Mutating a minibinder against Listeria grayi D-aminopeptidase

Target D-aminopeptidase, possibly a single domain: MTIDDPIATYFPDFPNGKNIKIRNLLTHTSGIVGHTEGQNAITPKALVKDIEKQGILIQPGTWHYLDSNYTVLAYLVEKLSKQSLESYLKAHVFKPAGIRDAGFYKDFAKNKHASTGYYLKQDGTYMTPSLPDLSQLFGVGNMYMRPYDMYLFDKALSTKKLINADSYKEMFTKGSSSGYGFGFYVDPGSYNNHGVLNGWNVSNSFSHTGKTFVVLFSNVQNNIASFGQVNNHVYELLNASKFQ

Starting binder, 70 residues: SIILFLKLQALIDNYSKSKDKKPSNLSVLVKDDEEDKLIYARNNETYSPVSISVILIILIKDFFGGKFKK

Predicted complex (target, then binder):
Amino acid sequence: MTIDDPIATYFPDFPNGKNIKIRNLLTHTSGIVGHTEGQNAITPKALVKDIEKQGILIQPGTWHYLDSNYTVLAYLVEKLSKQSLESYLKAHVFKPAGIRDAGFYKDFAKNKHASTGYYLKQDGTYMTPSLPDLSQLFGVGNMYMRPYDMYLFDKALSTKKLINADSYKEMFTKGSSSGYGFGFYVDPGSYNNHGVLNGWNVSNSFSHTGKTFVVLFSNVQNNIASFGQVNNHVYELLNASKFQ
Amino acid sequence: SIILFLKLQALIDNYSKSKDKKPSNLSVLVKDDEEDKLIYARNNETYSPVSISVILIILIKDFFGGKFKK
Repeated sequence: MTIDDPIATYFPDFPNGKNIKIRNLLTHTSGIVGHTEGQNAITPKALVKDIEKQGILIQPGTWHYLDSNYTVLAYLVEKLSKQSLESYLKAHVFKPAGIRDAGFYKDFAKNKHASTGYYLKQDGTYMTPSLPDLSQLFGVGNMYMRPYDMYLFDKALSTKKLINADSYKEMFTKGSSSGYGFGFYVDPGSYNNHGVLNGWNVSNSFSHTGKTFVVLFSNVQNNIASFGQVNNHVYELLNASKFQ
Repeated sequence: SIILFLKLQALIDNYSKSKDKKPSNLSVLVKDDEEDKLIYARNNETYSPVSISVILIILIKDFFGGKFKK
């Protein structure tokens, strides 16, 4: 099994699945339309069936960021491992990384340290945005963490506790003109990923050396026009201090 | 250094400002493992949902690792 295998190897009914590689899902270059937006509880299987039904927009190779790419990958993890995604992540990510305090969003409301997510309206007041049933975010938004848990993930990744050196090199090889590898943008000086959920915003990054880590969480979805600008300013201050 | 800490605090304060008294906080971690040093931390005990699909890349290790094209 390789990341250059066609998707049809694992999903025989996937549209254009003979031409779309697993690598294309990882790099957001699959050319699929993506699943329809829903509000209600849905199974991973039903999500992937909807993705299959919507079909393709273009042949693989063109950058188009879609959560659906990683939802298919998450379902593939369940098929190949014969485990729930949650059990798989606990055993193969959280445990080797030493992450003890992260969890899954179905349990978030029970955590007494859980933040409340907000949207800042133009009149300067806050609202609590509505969320779909979080089964709609299978593989792309169903966890909760503290900033330290994210740092432990980044450290475990950069110290090769999660993947080997060859896989790490592949992960941080740009798959298109976007600069996106697997799950991270490959920027000058750092690897970056970002996530937005209704009420929250996350920027997660570490230096190419794997020695400097910058993790930013906000419980106001739109309080900062560009969370990437905050991240860049942090790195500017860090770099300036090294020459003083 | 204390200068770097104060500059980071000013930067984070500027981006975390709100027009009313609602709790509107950035949670921040800046760490340098080269010196085993926590440079800056703010609201580090608060949990947030994360919308990050990067964790699924571990699939490469267990199912596709060592089978990349030569």

In the starting model, the binder's first helix lies against target residues V230 to S241, and its first strand pairs with target F213 to F217. A loop at binder positions 46 to 52 runs past target S115 and M143 to R146, leading into a second helix among largely hydrophobic target side chains. Every structure and outcome here is predicted, with no measured affinity behind it. Each mutant is made from and compared with the parent, the best design so far.

1. What happens with V30->F in the first strand, S51->L and F68->R in loops, and I58->F in the second helix? Result: The mutant ranks about level with the parent, which stays. F30 trades target L238 for L216, and F58 adds target F153 and L157. L51 gives up serine's hydrogen bonds to the target backbone, while position 68 has no lasting contact either way. Gains and losses may cancel.

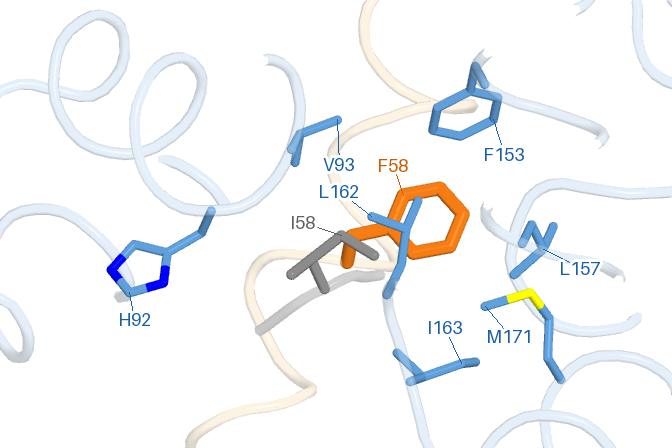
Binder I58->F near target V93, F153, L157 and I163, with the old side chain gray, the new one orange and target residues blue. These views use one predicted model apiece and draw its polar contacts as dashes; the text goes by what most predictions agree on, which may be fewer bonds.

2. How does the binder fare with L8->K and I60->L in its helices, plus F64->I and F68->L in its tail? Result: It ranks lower, and the parent stays. The mutant cannot be placed reliably, so its contacts are unknown. In the parent, L8 rests on target V234 and L237, I60 on target L26, and F64 on a patch including target I3, Y10 and L76. Putting a charge on the hydrophobic face at position 8 is a plausible but unisolated cause.

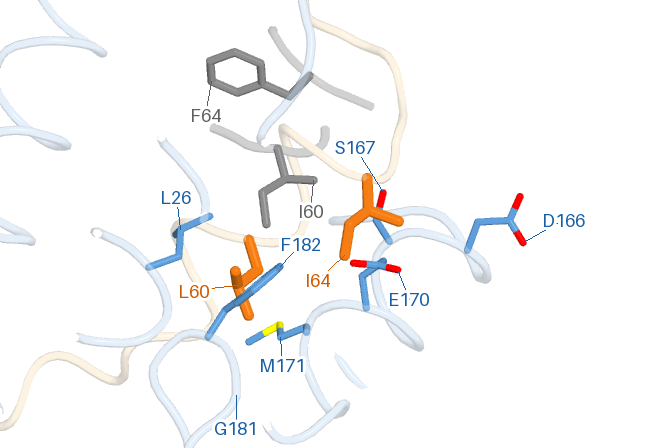
Binder F64->I and I60->L, laid onto the parent's pose, with target L26, D166, M171 and F182.

3. What does the loop mutation S24->F do? Result: Predicted affinity is essentially unchanged, so it is not kept. Serine only grazes target N219, whereas phenylalanine lies against target V220 and N223, and binder P23 gains contacts too. Why this added contact brings no benefit is unclear.

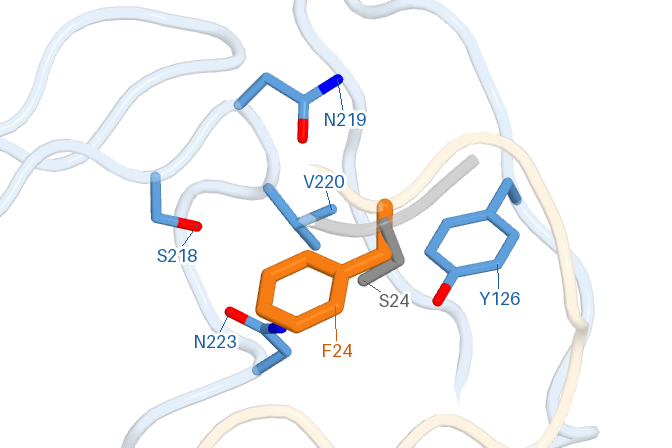
Binder S24->F beside target N219, V220 and N223.

4. What follows from N25->K, S48->Y and K67->R in loops, with S53->Y in the second helix? Result: The mutant ranks far higher and becomes the parent, carrying all four mutations forward. Y48 loses serine's hydrogen bond to target S115 but spreads across target W200 and F217 to N219. Y53, where serine reached only target Y70, adds target H28, Y65 and V140 and hydrogen bonds to target Y65 and D67. K25 adds a backbone bond to target N219, and position 67 stays unengaged. The rings plausibly fill space the serines left empty, though no single mutation can be credited.

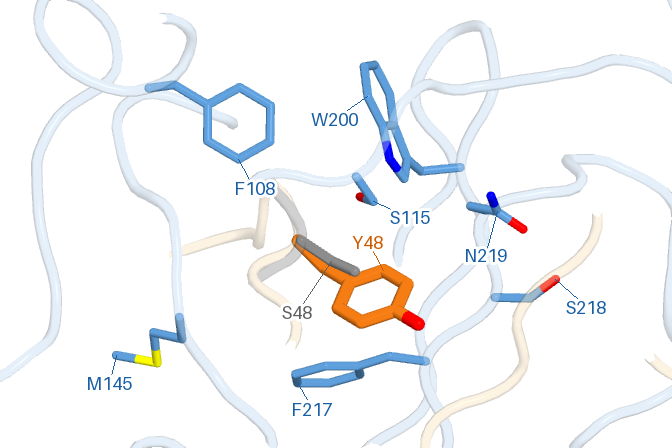
Binder S48->Y among target S115, M145, W200 and F217.

5. What about Y47->M and F64->H in loops, with Y53->F and K61->R in the second helix? Result: The ranking hardly moves, and the parent remains. M47 loses tyrosine's hydrogen bonds to target D101 and R146 but keeps the backbone bonds and most of the packing. F53 loses nearly all of tyrosine's contacts, R61 reaches target I163, and H64 trades target T2 and Y10 for I3. Neither tyrosine hydroxyl seems essential in this combination.

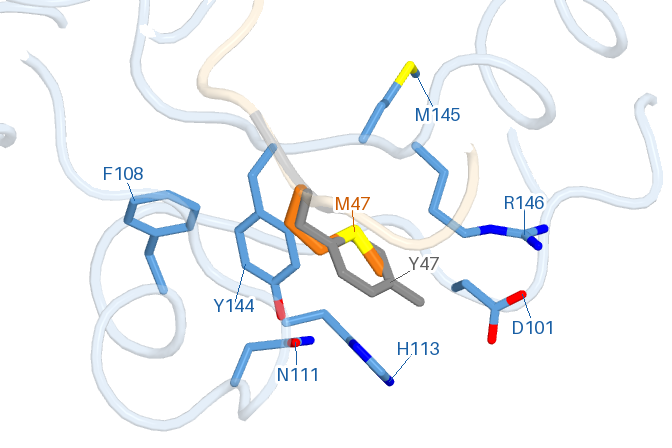
Binder Y47->M near target D101, H113, Y144 and R146.

6. How does S27->Y in the first strand turn out? Result: Predicted affinity is far lower, and serine stays. Both residues pair with the backbone of target F217, but tyrosine leaves target P147 and leans on F217 instead. The likely problem is too little room for a ring where the strand lies close against the target.

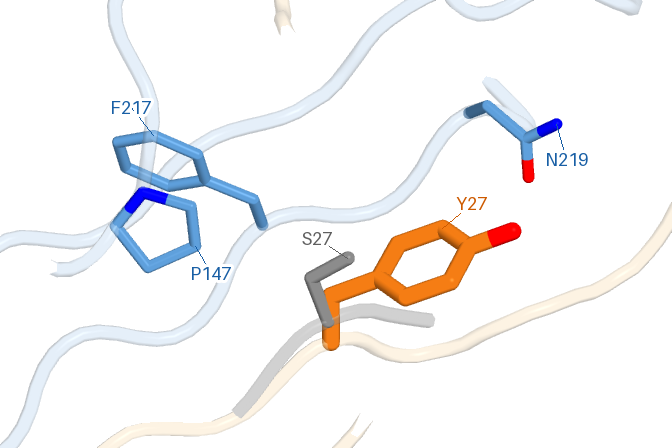
Binder S27->Y beside target P147, F217 and N219.

7. What is the effect of K31->V in the same strand? Result: This mutant ranks lower and is set aside. Valine keeps the backbone pairing with target F213 and packs against target Y151 and F213, but cannot make lysine's hydrogen bond to Y151. That bond may matter, since new salt bridges elsewhere do not make up the difference.

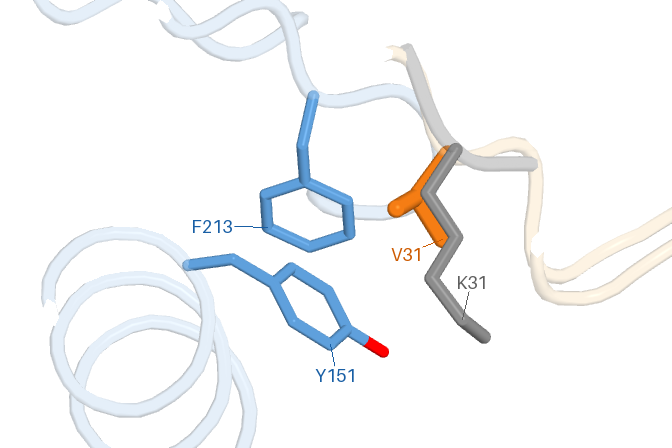
Binder K31->V against target Y151 and F213.

8. What comes of Y15->W in the first helix, I52->V in a loop, and I55->K and L56->D in the second helix? Result: The combination ranks lower, so the parent holds. W15 loses the hydrogen bond to target H233 and moves toward target L216, I224 and F227. V52 gains target V140. K55 leaves target L89 for Y70 and V140, and D56, replacing a leucine with no stable contact, meets target Y70 and G183. Two charges in largely nonpolar surroundings could be costly, as could the lost bond.

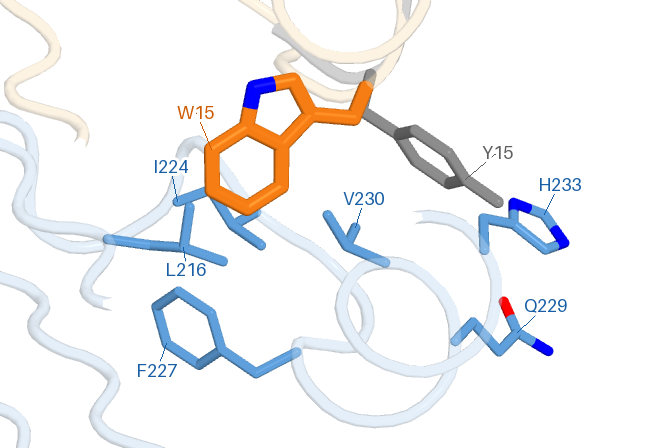
Binder Y15->W near target L216, I224, F227 and H233.

9. What does L29->S in the first strand do? Result: Predicted affinity is far lower, and leucine is retained. The parent's leucine nestles against target P147, Y148 and Y151 while its backbone pairs with target V215. The serine mutant has no trustworthy placement. A small polar side chain probably cannot fill this aromatic-lined patch, suggesting that L29 is an anchor.

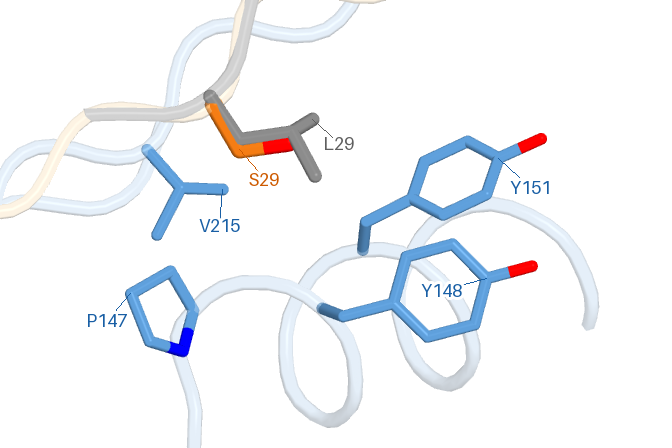
Binder L29->S with target P147, Y148, Y151 and V215.

10. How do K7->E and V54->L in the helices combine with P23->W and D33->W in loops? Result: The mutant ranks far lower and is discarded. W33 packs broadly but forfeits aspartate's salt bridge to target K155 and hydrogen bond to target Y151. W23 loses proline's contacts with target Y118, Y126 and N219. E7 still touches target L237, and L54 extends beyond target F153 to M150, F184 and N193. The losses at 23 and 33 are plausible causes but cannot be separated.

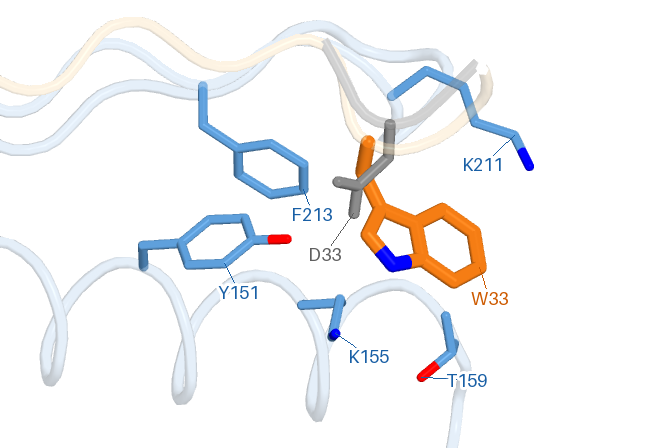
Binder D33->W near target Y151, K155, K211 and F213.

11. What happens with the loop mutation N44->V? Result: It ranks lower, and asparagine stays. Either residue only brushes target R146 and P147, so direct contacts do not explain the drop. Binder S27 and Y47 lose some contacts, which may reflect a change in the loop's shape.

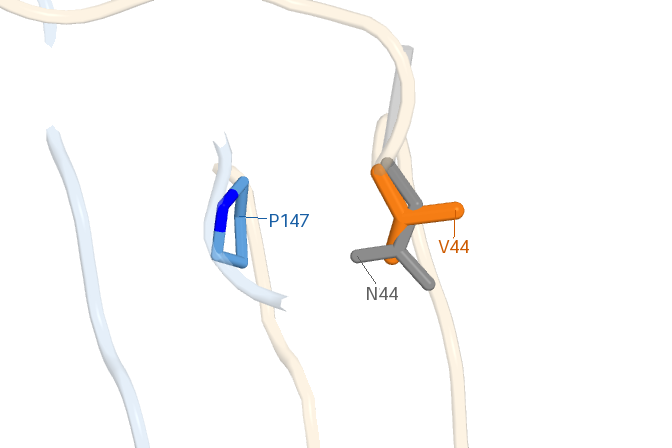
Binder N44->V near target P147.

12. How does S27->G in the first strand turn out? Result: Predicted affinity is higher, and this mutant becomes the parent. Glycine keeps the backbone pairing with target F217 and gives up serine's contact with target P147, which binder Y48 now touches. Together with the tyrosine result, this suggests a cramped position where removing the side chain lets a neighbour settle in.

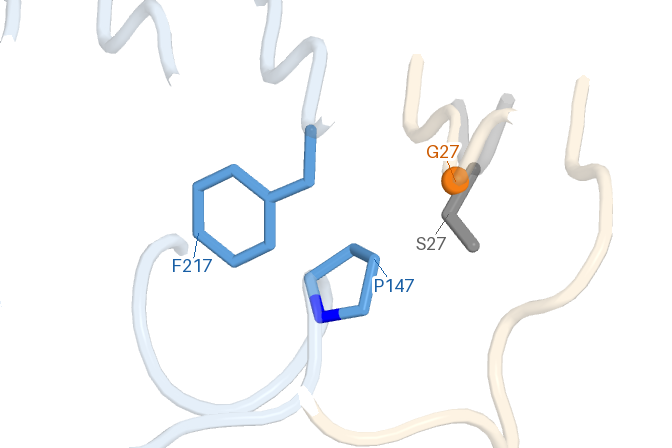
Binder S27->G beside target P147 and F217.

13. What follows from L29->D in the first strand, I58->F in the second helix, and G65->E and R67->V in the tail? Result: The mutant ranks far lower, leaving the parent in place. The binder shifts, and D29 keeps none of leucine's contacts. F58 moves from target V93 and I163 to M171, while positions 65 and 67 touch little or nothing. Because I58->F was tolerated in mutant 1 and L29->S alone was very damaging, position 29 is the likeliest cause.

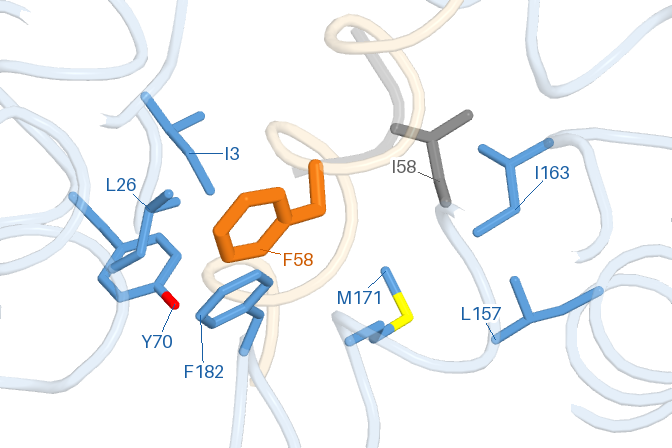
Binder I58->F with target L157, I163, M171 and F182.

14. What about L11->F in the first helix, I39->L in the second strand, and E45->Y and V50->L in a loop? Result: Predicted affinity is lower, and none is kept. F11 adds target V230 and L237, but binder L4 and K7 lose their hold on that same L237. L39 slips from target L238, Y45 loses the salt bridge to target R146, and L50 trades packing on target M143 and M150 for V202. Several small losses may add up.

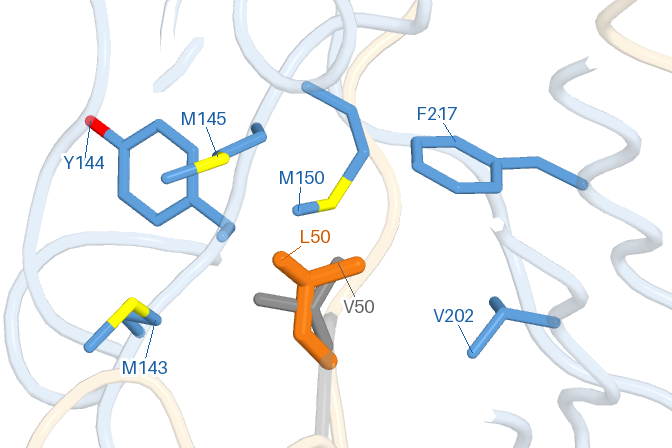
Binder V50->L among target M143, M145, M150, V202 and F217.

15. What does F68->D in the tail do? Result: The mutant ranks about the same, so the parent stays. Both side chains merely graze target N164, although binder G66 gains a backbone bond to it. Position 68 appears too peripheral for its chemistry to matter much.

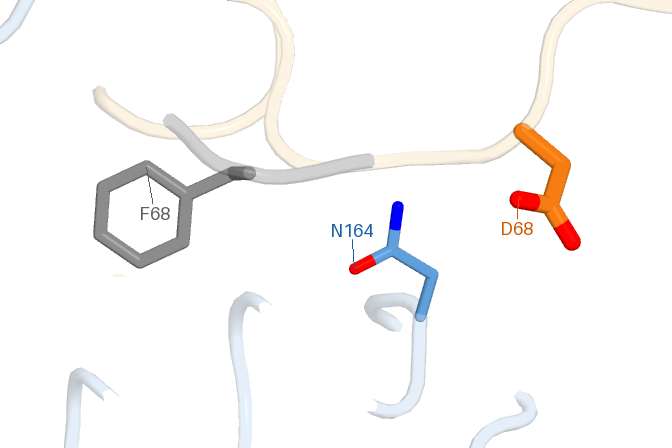
Binder F68->D near target N164, with the parent laid onto the mutant's pose.

16. How does the binder fare with L11->V and V54->A in its helices, and P23->E and E34->D in loops? Result: Predicted affinity holds roughly steady, and the parent is retained. V11 trades target V234 for L237, E23 preserves proline's contacts, and D34 moves against target K211. A54 largely withdraws from target F153, G183 and F184. That packing is either dispensable or offset by the other mutations.

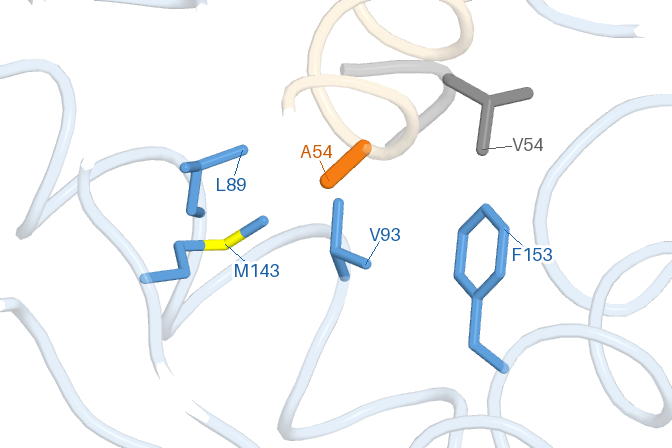
Binder V54->A near target V93, M143 and F153, with the parent laid onto the mutant's pose.

17. What is the effect of I57->F in the second helix? Result: The two designs rank about equally, and isoleucine stays. The side chain leaves target L26 and Y70 for target F153, L157, I163 and M171, apparently exchanging one hydrophobic patch for another of similar value.

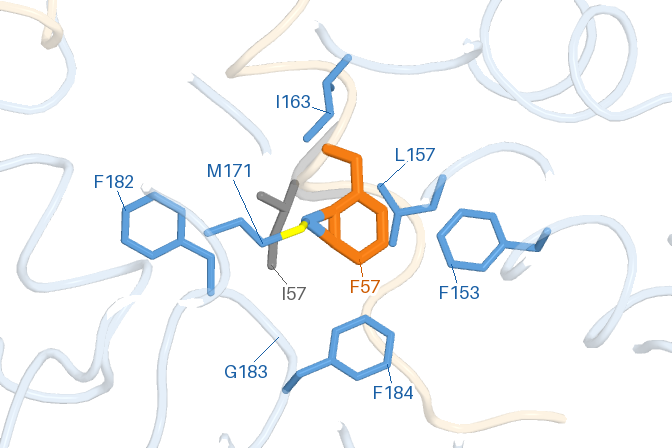
Binder I57->F among target F153, L157, I163 and M171.

The best design is mutant 12, which carries N25->K, S27->G, S48->Y, S53->Y and K67->R. It ranks far higher than the start and has a confidently modelled interface.

Final binder: SIILFLKLQALIDNYSKSKDKKPSKLGVLVKDDEEDKLIYARNNETYYPVSIYVILIILIKDFFGGRFKK

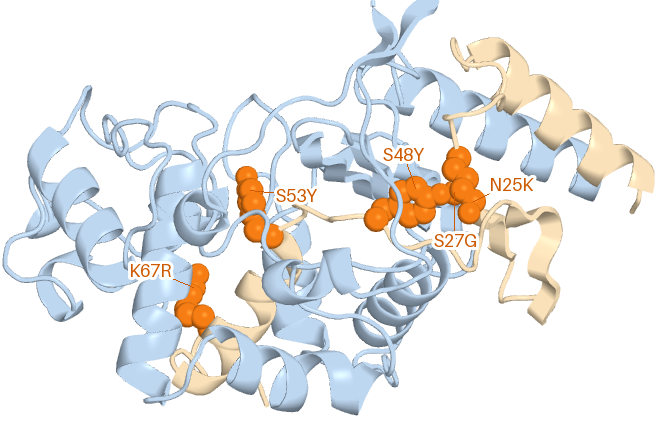
The final complex, with the target pale blue, the binder pale orange and side chains that differ from the start as orange spheres.

The predictions favor a binder strand paired with target F213 to F217, and single mutations give the clearest guidance there. They prefer glycine at binder position 27, leucine at 29 against target P147, Y148 and Y151, and lysine at 31 to hydrogen bond with target Y151. They also prefer asparagine to valine at 44, for unclear reasons.

Evidence from combined mutations is less certain. It favors the set that includes Y48 against target W200 and F217 and an aromatic residue at 53. It also supports keeping the binder's D33 and E45 opposite target K155 and R146, Y15 beside target H233, and nonpolar residues at 8, 55 and 56. Avoid a bulky ring at 27 and a small polar or charged residue at 29. Extra hydrophobic bulk alone, as at 24 or 57, brings no predicted gain.